Mutating an antibody Fv against an archaeal MarR-type protein

The target is an archaeal protein containing a MarR-type helix-turn-helix domain, and the binder is an antibody Fv. All structures and binding outcomes described here come from computation, not from measurement.

Target sequence: MIKVITFSCKRISKGDLIKCAFALNKTEYNLLIFLLENDKKYTASQISELMRLDRTTIQKAVKDLVGKGLVVRLQRNIRGGGYTFLYAINGKEDIKGKIKRVIHTWCKGVEEAISDL

Starting design: VH: DVQLQESGPSLVKPSQTLSLTCSVTGDSIEISYWSWIRKFPGNRLEYMGYVLDDDMKFYNPSLKSRISITRDTSKNQYYLDLNSVTTEDTATYYCANRLGRYWGQGTLVTVSA VL: DIVLTQSPATLSVTPGNSVSLSCRASQSIEDFLHWYQQKSHESPRLLIKFATTLLSGIPSRFSGSGSGTDFTLSINSVETEDFGMYFCQQLHSVPYTFGGGTKLEIK

Structure prediction before any mutation:
Amino acid sequence: MIKVITFSCKRISKGDLIKCAFALNKTEYNLLIFLLENDKKYTASQISELMRLDRTTIQKAVKDLVGKGLVVRLQRNIRGGGYTFLYAINGKEDIKGKIKRVIHTWCKGVEEAISDL
Amino acid sequence: DVQLQESGPSLVKPSQTLSLTCSVTGDSIEISYWSWIRKFPGNRLEYMGYVLDDDMKFYNPSLKSRISITRDTSKNQYYLDLNSVTTEDTATYYCANRLGRYWGQGTLVTVSA
Amino acid sequence: DIVLTQSPATLSVTPGNSVSLSCRASQSIEDFLHWYQQKSHESPRLLIKFATTLLSGIPSRFSGSGSGTDFTLSINSVETEDFGMYFCQQLHSVPYTFGGGTKLEIK
Repeated sequence: MIKVITFSCKRISKGDLIKCAFALNKTEYNLLIFLLENDKKYTASQISELMRLDRTTIQKAVKDLVGKGLVVRLQRNIRGGGYTFLYAINGKEDIKGKIKRVIHTWCKGVEEAISDL
Repeated sequence: DVQLQESGPSLVKPSQTLSLTCSVTGDSIEISYWSWIRKFPGNRLEYMGYVLDDDMKFYNPSLKSRISITRDTSKNQYYLDLNSVTTEDTATYYCANRLGRYWGQGTLVTVSA
Repeated sequence: DIVLTQSPATLSVTPGNSVSLSCRASQSIEDFLHWYQQKSHESPRLLIKFATTLLSGIPSRFSGSGSGTDFTLSINSVETEDFGMYFCQQLHSVPYTFGGGTKLEIK
């Protein structure tokens, strides 16, 4: 059975919670879910091909996800010098911790907002 | 513990639309990519497509505009619609996640007059 | 579309012997290859993801190797429960495609 957070006038699904907690646009959400399916490390080119989005769109989305702590960027040195970046999902406990902090902050804000009723 | 179960008719007439449902339990369909795969007589497998949401989906070009994959997050179900079927669409249809970790048990759909 | 050619089509083996199954891609698919087992009246079961990674719960007698265009699934000391169909699948480029399968049967 799937857990849902319910307000009396709105159902909040797990997907909605993730999108709202991190202020993700649609592309960032879709990319996050793509990376969540496994622990594989991908280059931006691999992600671009697999998701059928241009490289620039992927690079913008992964940059935002890295900045939000949901994705890690790793450097891989290549034979003959130079390097490439790999992207992978961050640890699930770290992501859960970030969600919990957002919810606690929101709850505190609600309590302050209603304190003068 | 993710489980998938196909449901729908086992017999469809030529020119009709084949409609199947995949019911998912054990996780939310919003947090994964979901696919349909079919196995023809003779053990040939075909990846039909996948969906995450309305804007992030893929359909195999071999099926052209005949295929539609949609979802209903409130029921935790996703669907296959295959239009204008012929006897060549007779196959066992599977729902699965995109990477093939989880599969339904499969449902045989026969297209005949 | 990327074509995967599996060989041999049928492989007869006495339990206890080791076998290797081949999957060859029409163009490089890097390491984006999965191996599945499918027994009669069952759904495909993922054995190996991304060419070499054995899934949790799959016996260690199974292993995968290769990259680019040539891939191998190896089964050390085949057991009676290993008989059935084996398929490779590429996940490098859509449409994802499957090989024609190898039937592993008792000799």

Residues are numbered sequentially along each chain, not by an antibody convention. In the starting model, the heavy-chain loops lie across the helical target residues Asn30, Ile33, Phe34 and Glu37, while the light chain meets target Lys40, Tyr42 and the stretch from Gln46 to Arg52. Acidic binder side chains pair with target Lys14, Lys26 and Lys40. Each round mutates the template, meaning the best design so far, and is compared with it.

1. Heavy Glu30, which hydrogen-bonds to target Ser13, Gly15 and Tyr29, goes to Thr, and light Phe32, which rests against target Lys40, Tyr42, Gln46 and Leu50, goes to Arg. Introducing the pair is predicted to lower binding sharply, and the template stands. No reliable bound arrangement emerges. Thr may be too short for Glu's bonds and Arg unwelcome beside Lys40, but the effects cannot be separated.

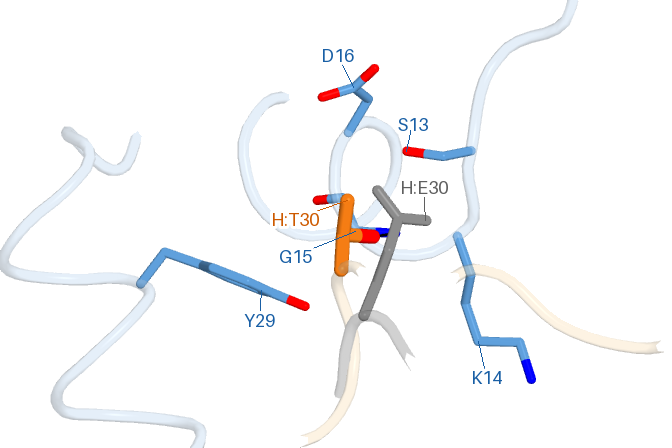
Heavy Glu30 to Thr near target Ser13, Gly15 and Tyr29, with the old side chain gray, the new one orange and target residues blue. These views use one predicted model apiece and draw its polar contacts as dashes; the text counts only contacts that most of the models share.

2. Heavy Tyr33 to Phe alters a CDR-H1 residue that lies against target Ile33, Phe34 and Glu37 and hydrogen-bonds to the backbone of Asn30. With Phe in place, predicted affinity holds, and the template is unchanged. The ring keeps its neighbours although hydrogen bonds to Asn30 and Glu37 disappear, suggesting that it matters more than the hydroxyl.

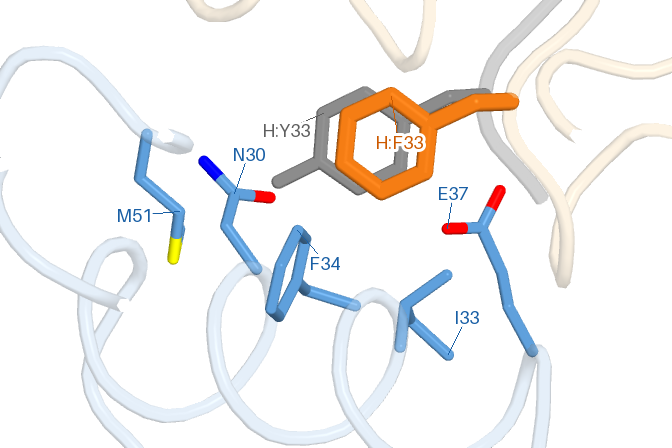
Heavy Tyr33 to Phe among target Asn30, Ile33, Phe34 and Glu37.

3. Heavy Ser32 to Gly and heavy Arg98 to Ser change two partners of target Glu37: Ser32 hydrogen-bonds to it, and Arg98 forms a salt bridge while also touching target Phe34. Afterwards, the modelled binder holds the target far more loosely than the template, which is retained. Its position becomes uncertain, plausibly because the Glu37 carboxylate loses both partners at once.

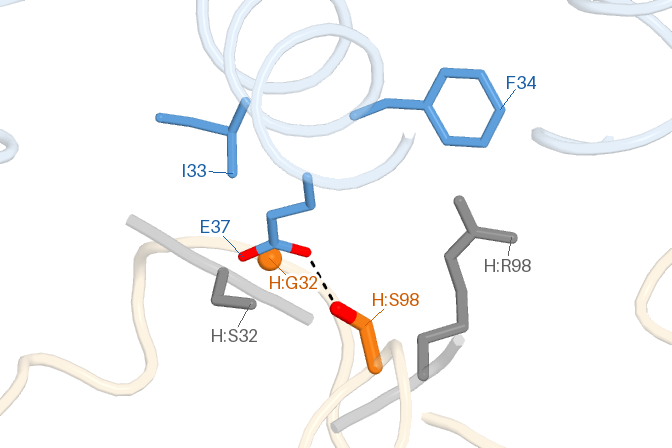
Heavy Arg98 to Ser and Ser32 to Gly beside target Ile33, Phe34 and Glu37.

4. Heavy Ile31, touching target Lys14 and Ile33, becomes Leu, and heavy Leu99, touching target Glu37 and Asn38, becomes Ile. Predicted affinity improves, and this design becomes the template. Leu31 retains only Lys14 and Ile99 only Glu37, so the contacts do not explain the gain, and neither mutation can be credited alone.

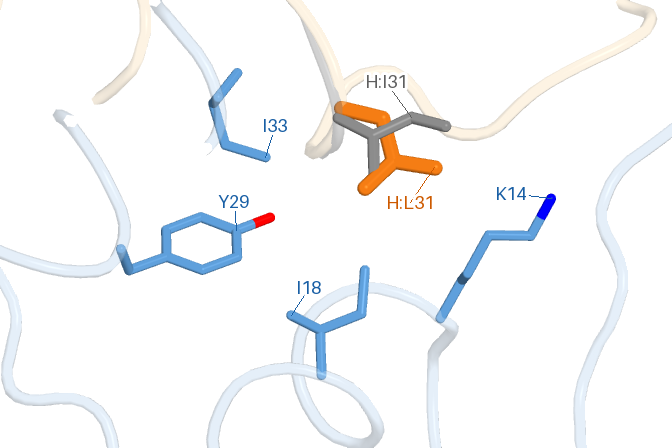
Heavy Ile31 to Leu near target Lys14, Ile18, Tyr29 and Ile33.

5. Heavy Arg98 to Gln neutralises the partner of target Glu37, while light Phe32 to Leu removes the ring beside target Lys40 and Tyr42. The combination appears highly detrimental to predicted binding and is dropped. The model finds no dependable placement. Gln cannot form a salt bridge and Leu offers no flat aromatic face; either could be responsible.

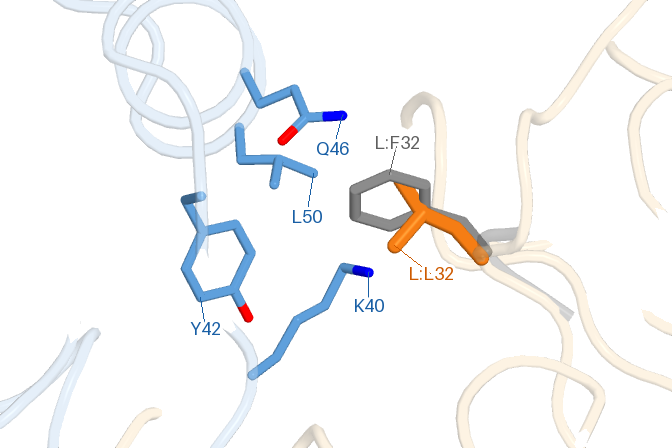
Light Phe32 to Leu, laid onto the earlier design's pose, with target Lys40, Tyr42, Gln46 and Leu50.

6. Heavy Asp27 to His and heavy Arg98 to Lys replace the residues that form salt bridges with target Lys14 and Glu37, respectively. With both present, the binder's grip is expected to stay about the same, so the template remains. His27 makes no lasting contact, while Lys98 keeps the Glu37 bridge but leaves Phe34. Positive charge may be what counts at position 98, and the Lys14 bridge seems dispensable.

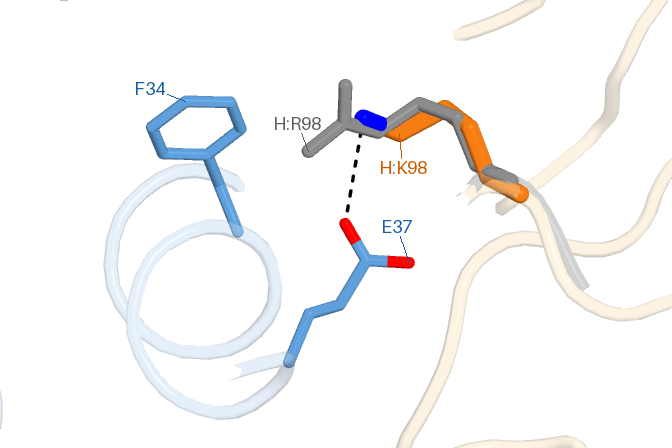
Heavy Arg98 to Lys beside target Phe34 and Glu37.

7. Heavy Leu31, against target Lys14, goes to Val, and heavy Arg98, paired with target Glu37, goes to Asp. Introducing these mutations is predicted to weaken binding greatly, and neither is kept. No convincing complex forms. Repulsion between Asp98 and Glu37 is a likely cause, although the shorter Val31 may contribute.

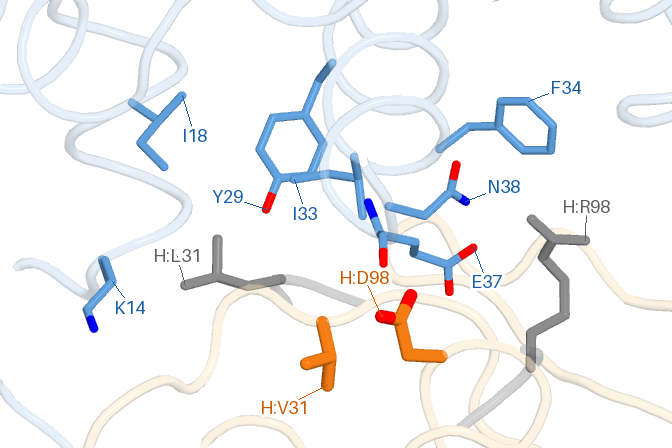
Heavy Arg98 to Asp and Leu31 to Val, laid onto the earlier design's pose, near target Lys14, Ile33, Phe34 and Glu37.

8. Heavy Asp55 to Asn and light Asp31 to Tyr replace the salt-bridge partners of target Lys26 and Lys40, respectively. When both enter the binder, computed affinity falls steeply, and the template stays. The binding geometry is left unresolved. Losing charge pairing on both chains probably costs too much, though the bulk of Tyr could also interfere.

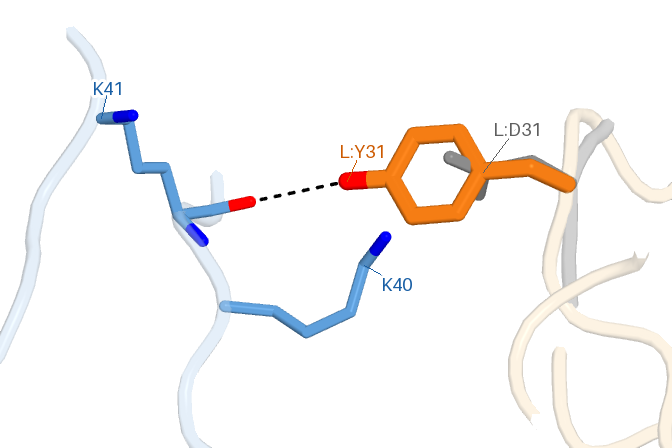
Light Asp31 to Tyr beside target Lys40 and Lys41.

9. Light Phe32 to Trp enlarges the CDR-L1 ring that meets target Lys40, Tyr42, Gln46 and Leu50. The mutant is predicted to hold the target much more loosely than the template and is discarded. It cannot be placed with confidence. This single mutation suggests a site closely fitted to Phe, consistent with the paired Arg and Leu results.

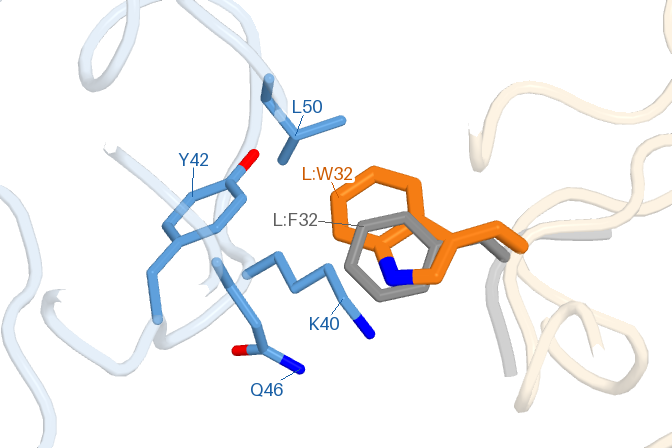
Light Phe32 to Trp among target Lys40, Tyr42, Gln46 and Leu50.

10. Heavy Tyr33 to Phe returns on the current template, again deleting the hydroxyl that bonds to the target Asn30 backbone. Predicted affinity is essentially unchanged, as is the template. Phe keeps its contacts with target Ile33, Phe34 and Glu37, including a backbone hydrogen bond, though heavy Ser32 loses its bond to Glu37. The ring again seems sufficient.

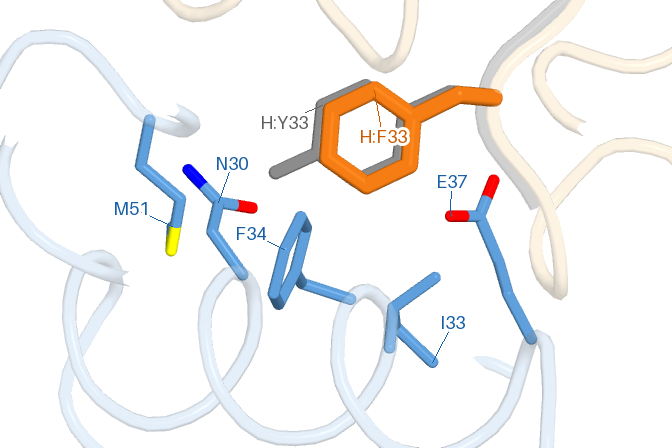
Heavy Tyr33 to Phe with target Asn30, Ile33, Phe34 and Glu37.

11. Heavy Lys57 to Asn changes a CDR-H2 residue whose backbone hydrogen-bonds to target Arg52. The mutation appears inconsequential for predicted binding and is not carried forward. The bond persists, presumably because it does not involve the side chain.

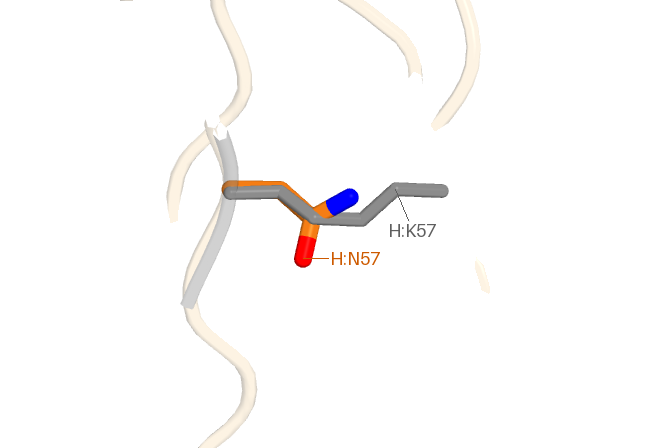
Heavy Lys57 to Asn, with no target residue close enough to be drawn.

12. Heavy Tyr33 to Phe, over target Ile33, Phe34 and Glu37, is now joined by light Val94 to Leu, at a CDR-L3 position touching target Arg52. Provided both are present, the modelled hold tightens, giving a new template. Leu94 additionally reaches target Leu50, which light Phe32 relinquishes, and heavy Tyr50 and Asp53 gain hydrogen bonds to the target Leu50 backbone and Asn30, respectively. Since Phe33 alone is neutral, the longer hydrophobic Leu94 probably supplies the gain, perhaps in concert with it.

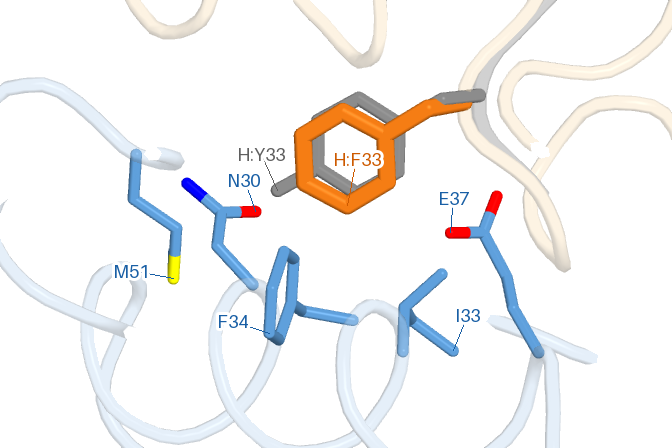
Heavy Tyr33 to Phe against target Ile33, Phe34 and Glu37, with Asn30 and Met51 nearby.

13. Heavy Phe58, against target Arg52, becomes Met, and light Ser93, which only grazes target Glu49 and Leu50, becomes Val. Introducing them is predicted to lower binding, so the template is kept. Met58 still meets Arg52, Val93 has no stable contact, and heavy Asp53 trades target Asn30 for Lys26. A flat ring may suit arginine better than flexible Met does, but Val93 could share the blame.

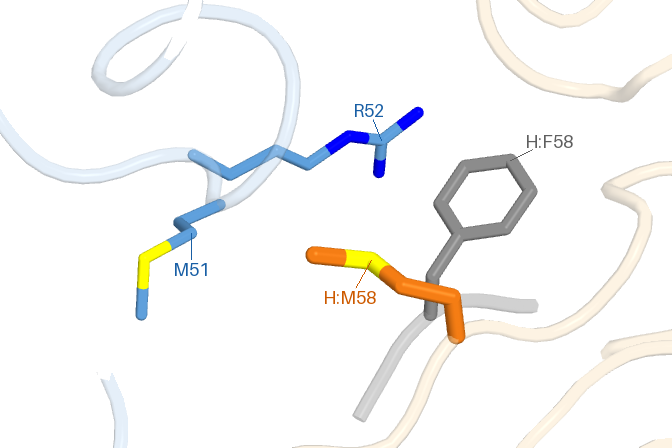
Heavy Phe58 to Met beside target Met51 and Arg52.

14. Heavy Asp55 to Trp replaces the partner of target Lys26, and heavy Ile99 to His alters a neighbour of target Glu37. With this pair, predicted affinity falls, and both are set aside. Trp55 touches Lys26 without a salt bridge, while His99 stays by Glu37 and hydrogen-bonds to target Asn38. The lost charge pair may outweigh the new bond, in keeping with round 8.

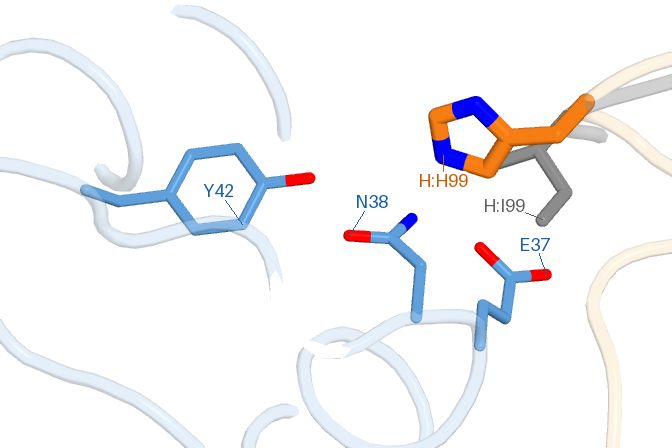
Heavy Ile99 to His near target Glu37, Asn38 and Tyr42.

15. Heavy Met56 to Trp changes a CDR-H2 side chain nestled among target Asn30, Met51 and Leu53. The resulting model holds the target more loosely than the template, which remains. Trp56 loses Leu53, and heavy Asp53 again shifts from target Asn30 to Lys26. A rigid indole probably fits this patch less well than pliable Met.

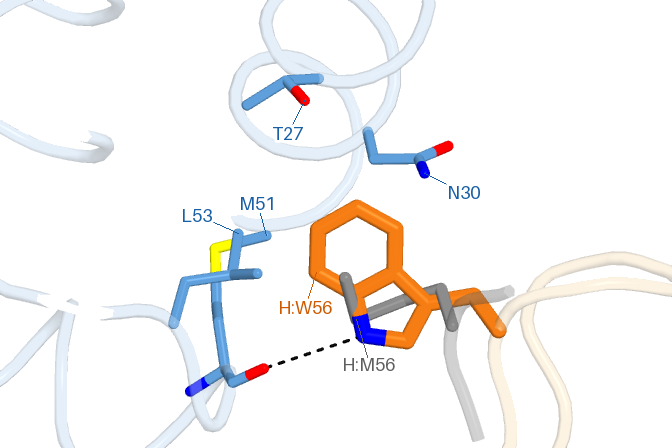
Heavy Met56 to Trp among target Thr27, Asn30, Met51 and Leu53.

16. Heavy Asp54 to Glu lengthens a CDR-H2 side chain that has no persistent target contact. Predicted affinity improves, and the mutation is adopted. Glu54 also lacks a stable partner, so the contacts leave the gain unexplained.

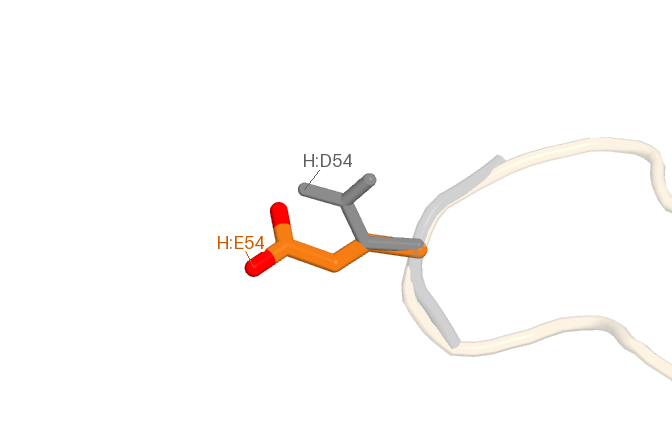
Heavy Asp54 to Glu, with no target residue near enough to be drawn.

The best design overall comes from round 16 and carries heavy Ile31 to Leu, Tyr33 to Phe, Asp54 to Glu and Leu99 to Ile, together with light Val94 to Leu. It is predicted to bind far better than the starting design, although confidence in its modelled interface is only moderate.

Final design: VH: DVQLQESGPSLVKPSQTLSLTCSVTGDSIELSFWSWIRKFPGNRLEYMGYVLDEDMKFYNPSLKSRISITRDTSKNQYYLDLNSVTTEDTATYYCANRIGRYWGQGTLVTVSA VL: DIVLTQSPATLSVTPGNSVSLSCRASQSIEDFLHWYQQKSHESPRLLIKFATTLLSGIPSRFSGSGSGTDFTLSINSVETEDFGMYFCQQLHSLPYTFGGGTKLEIK

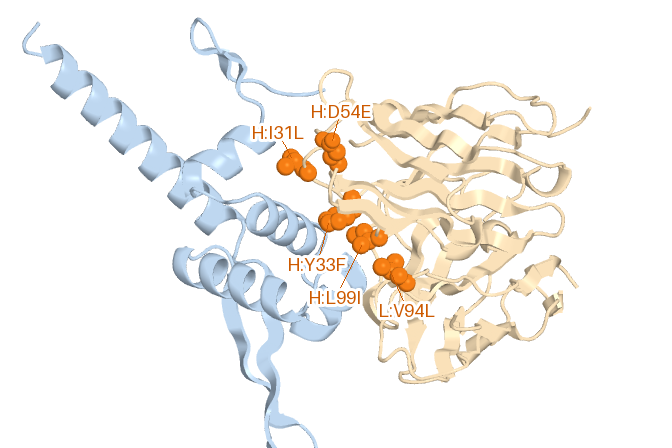
The final complex, with the target pale blue, the binder pale orange and side chains that differ from the start as orange spheres.

The predictions favor a binder that covers target Ile33 and Phe34 with Phe or Tyr at heavy 33 and answers target Glu37 with Arg or Lys at heavy 98. They favor Phe at light 32 beside target Lys40 and Tyr42, flexible Met at heavy 56 against target Met51 and Leu53, and Leu at light 94 reaching target Leu50 and Arg52. On the evidence of paired mutations, they also support keeping Phe at heavy 58 and acidic residues at heavy 55 and light 31, opposite target Lys26 and Lys40. Leu31, Glu54 and Ile99 on the heavy chain accompany predicted gains without a clear structural reason. The changes to avoid are Trp at light 32 or heavy 56 and, most probably, a neutral or acidic residue at heavy 98.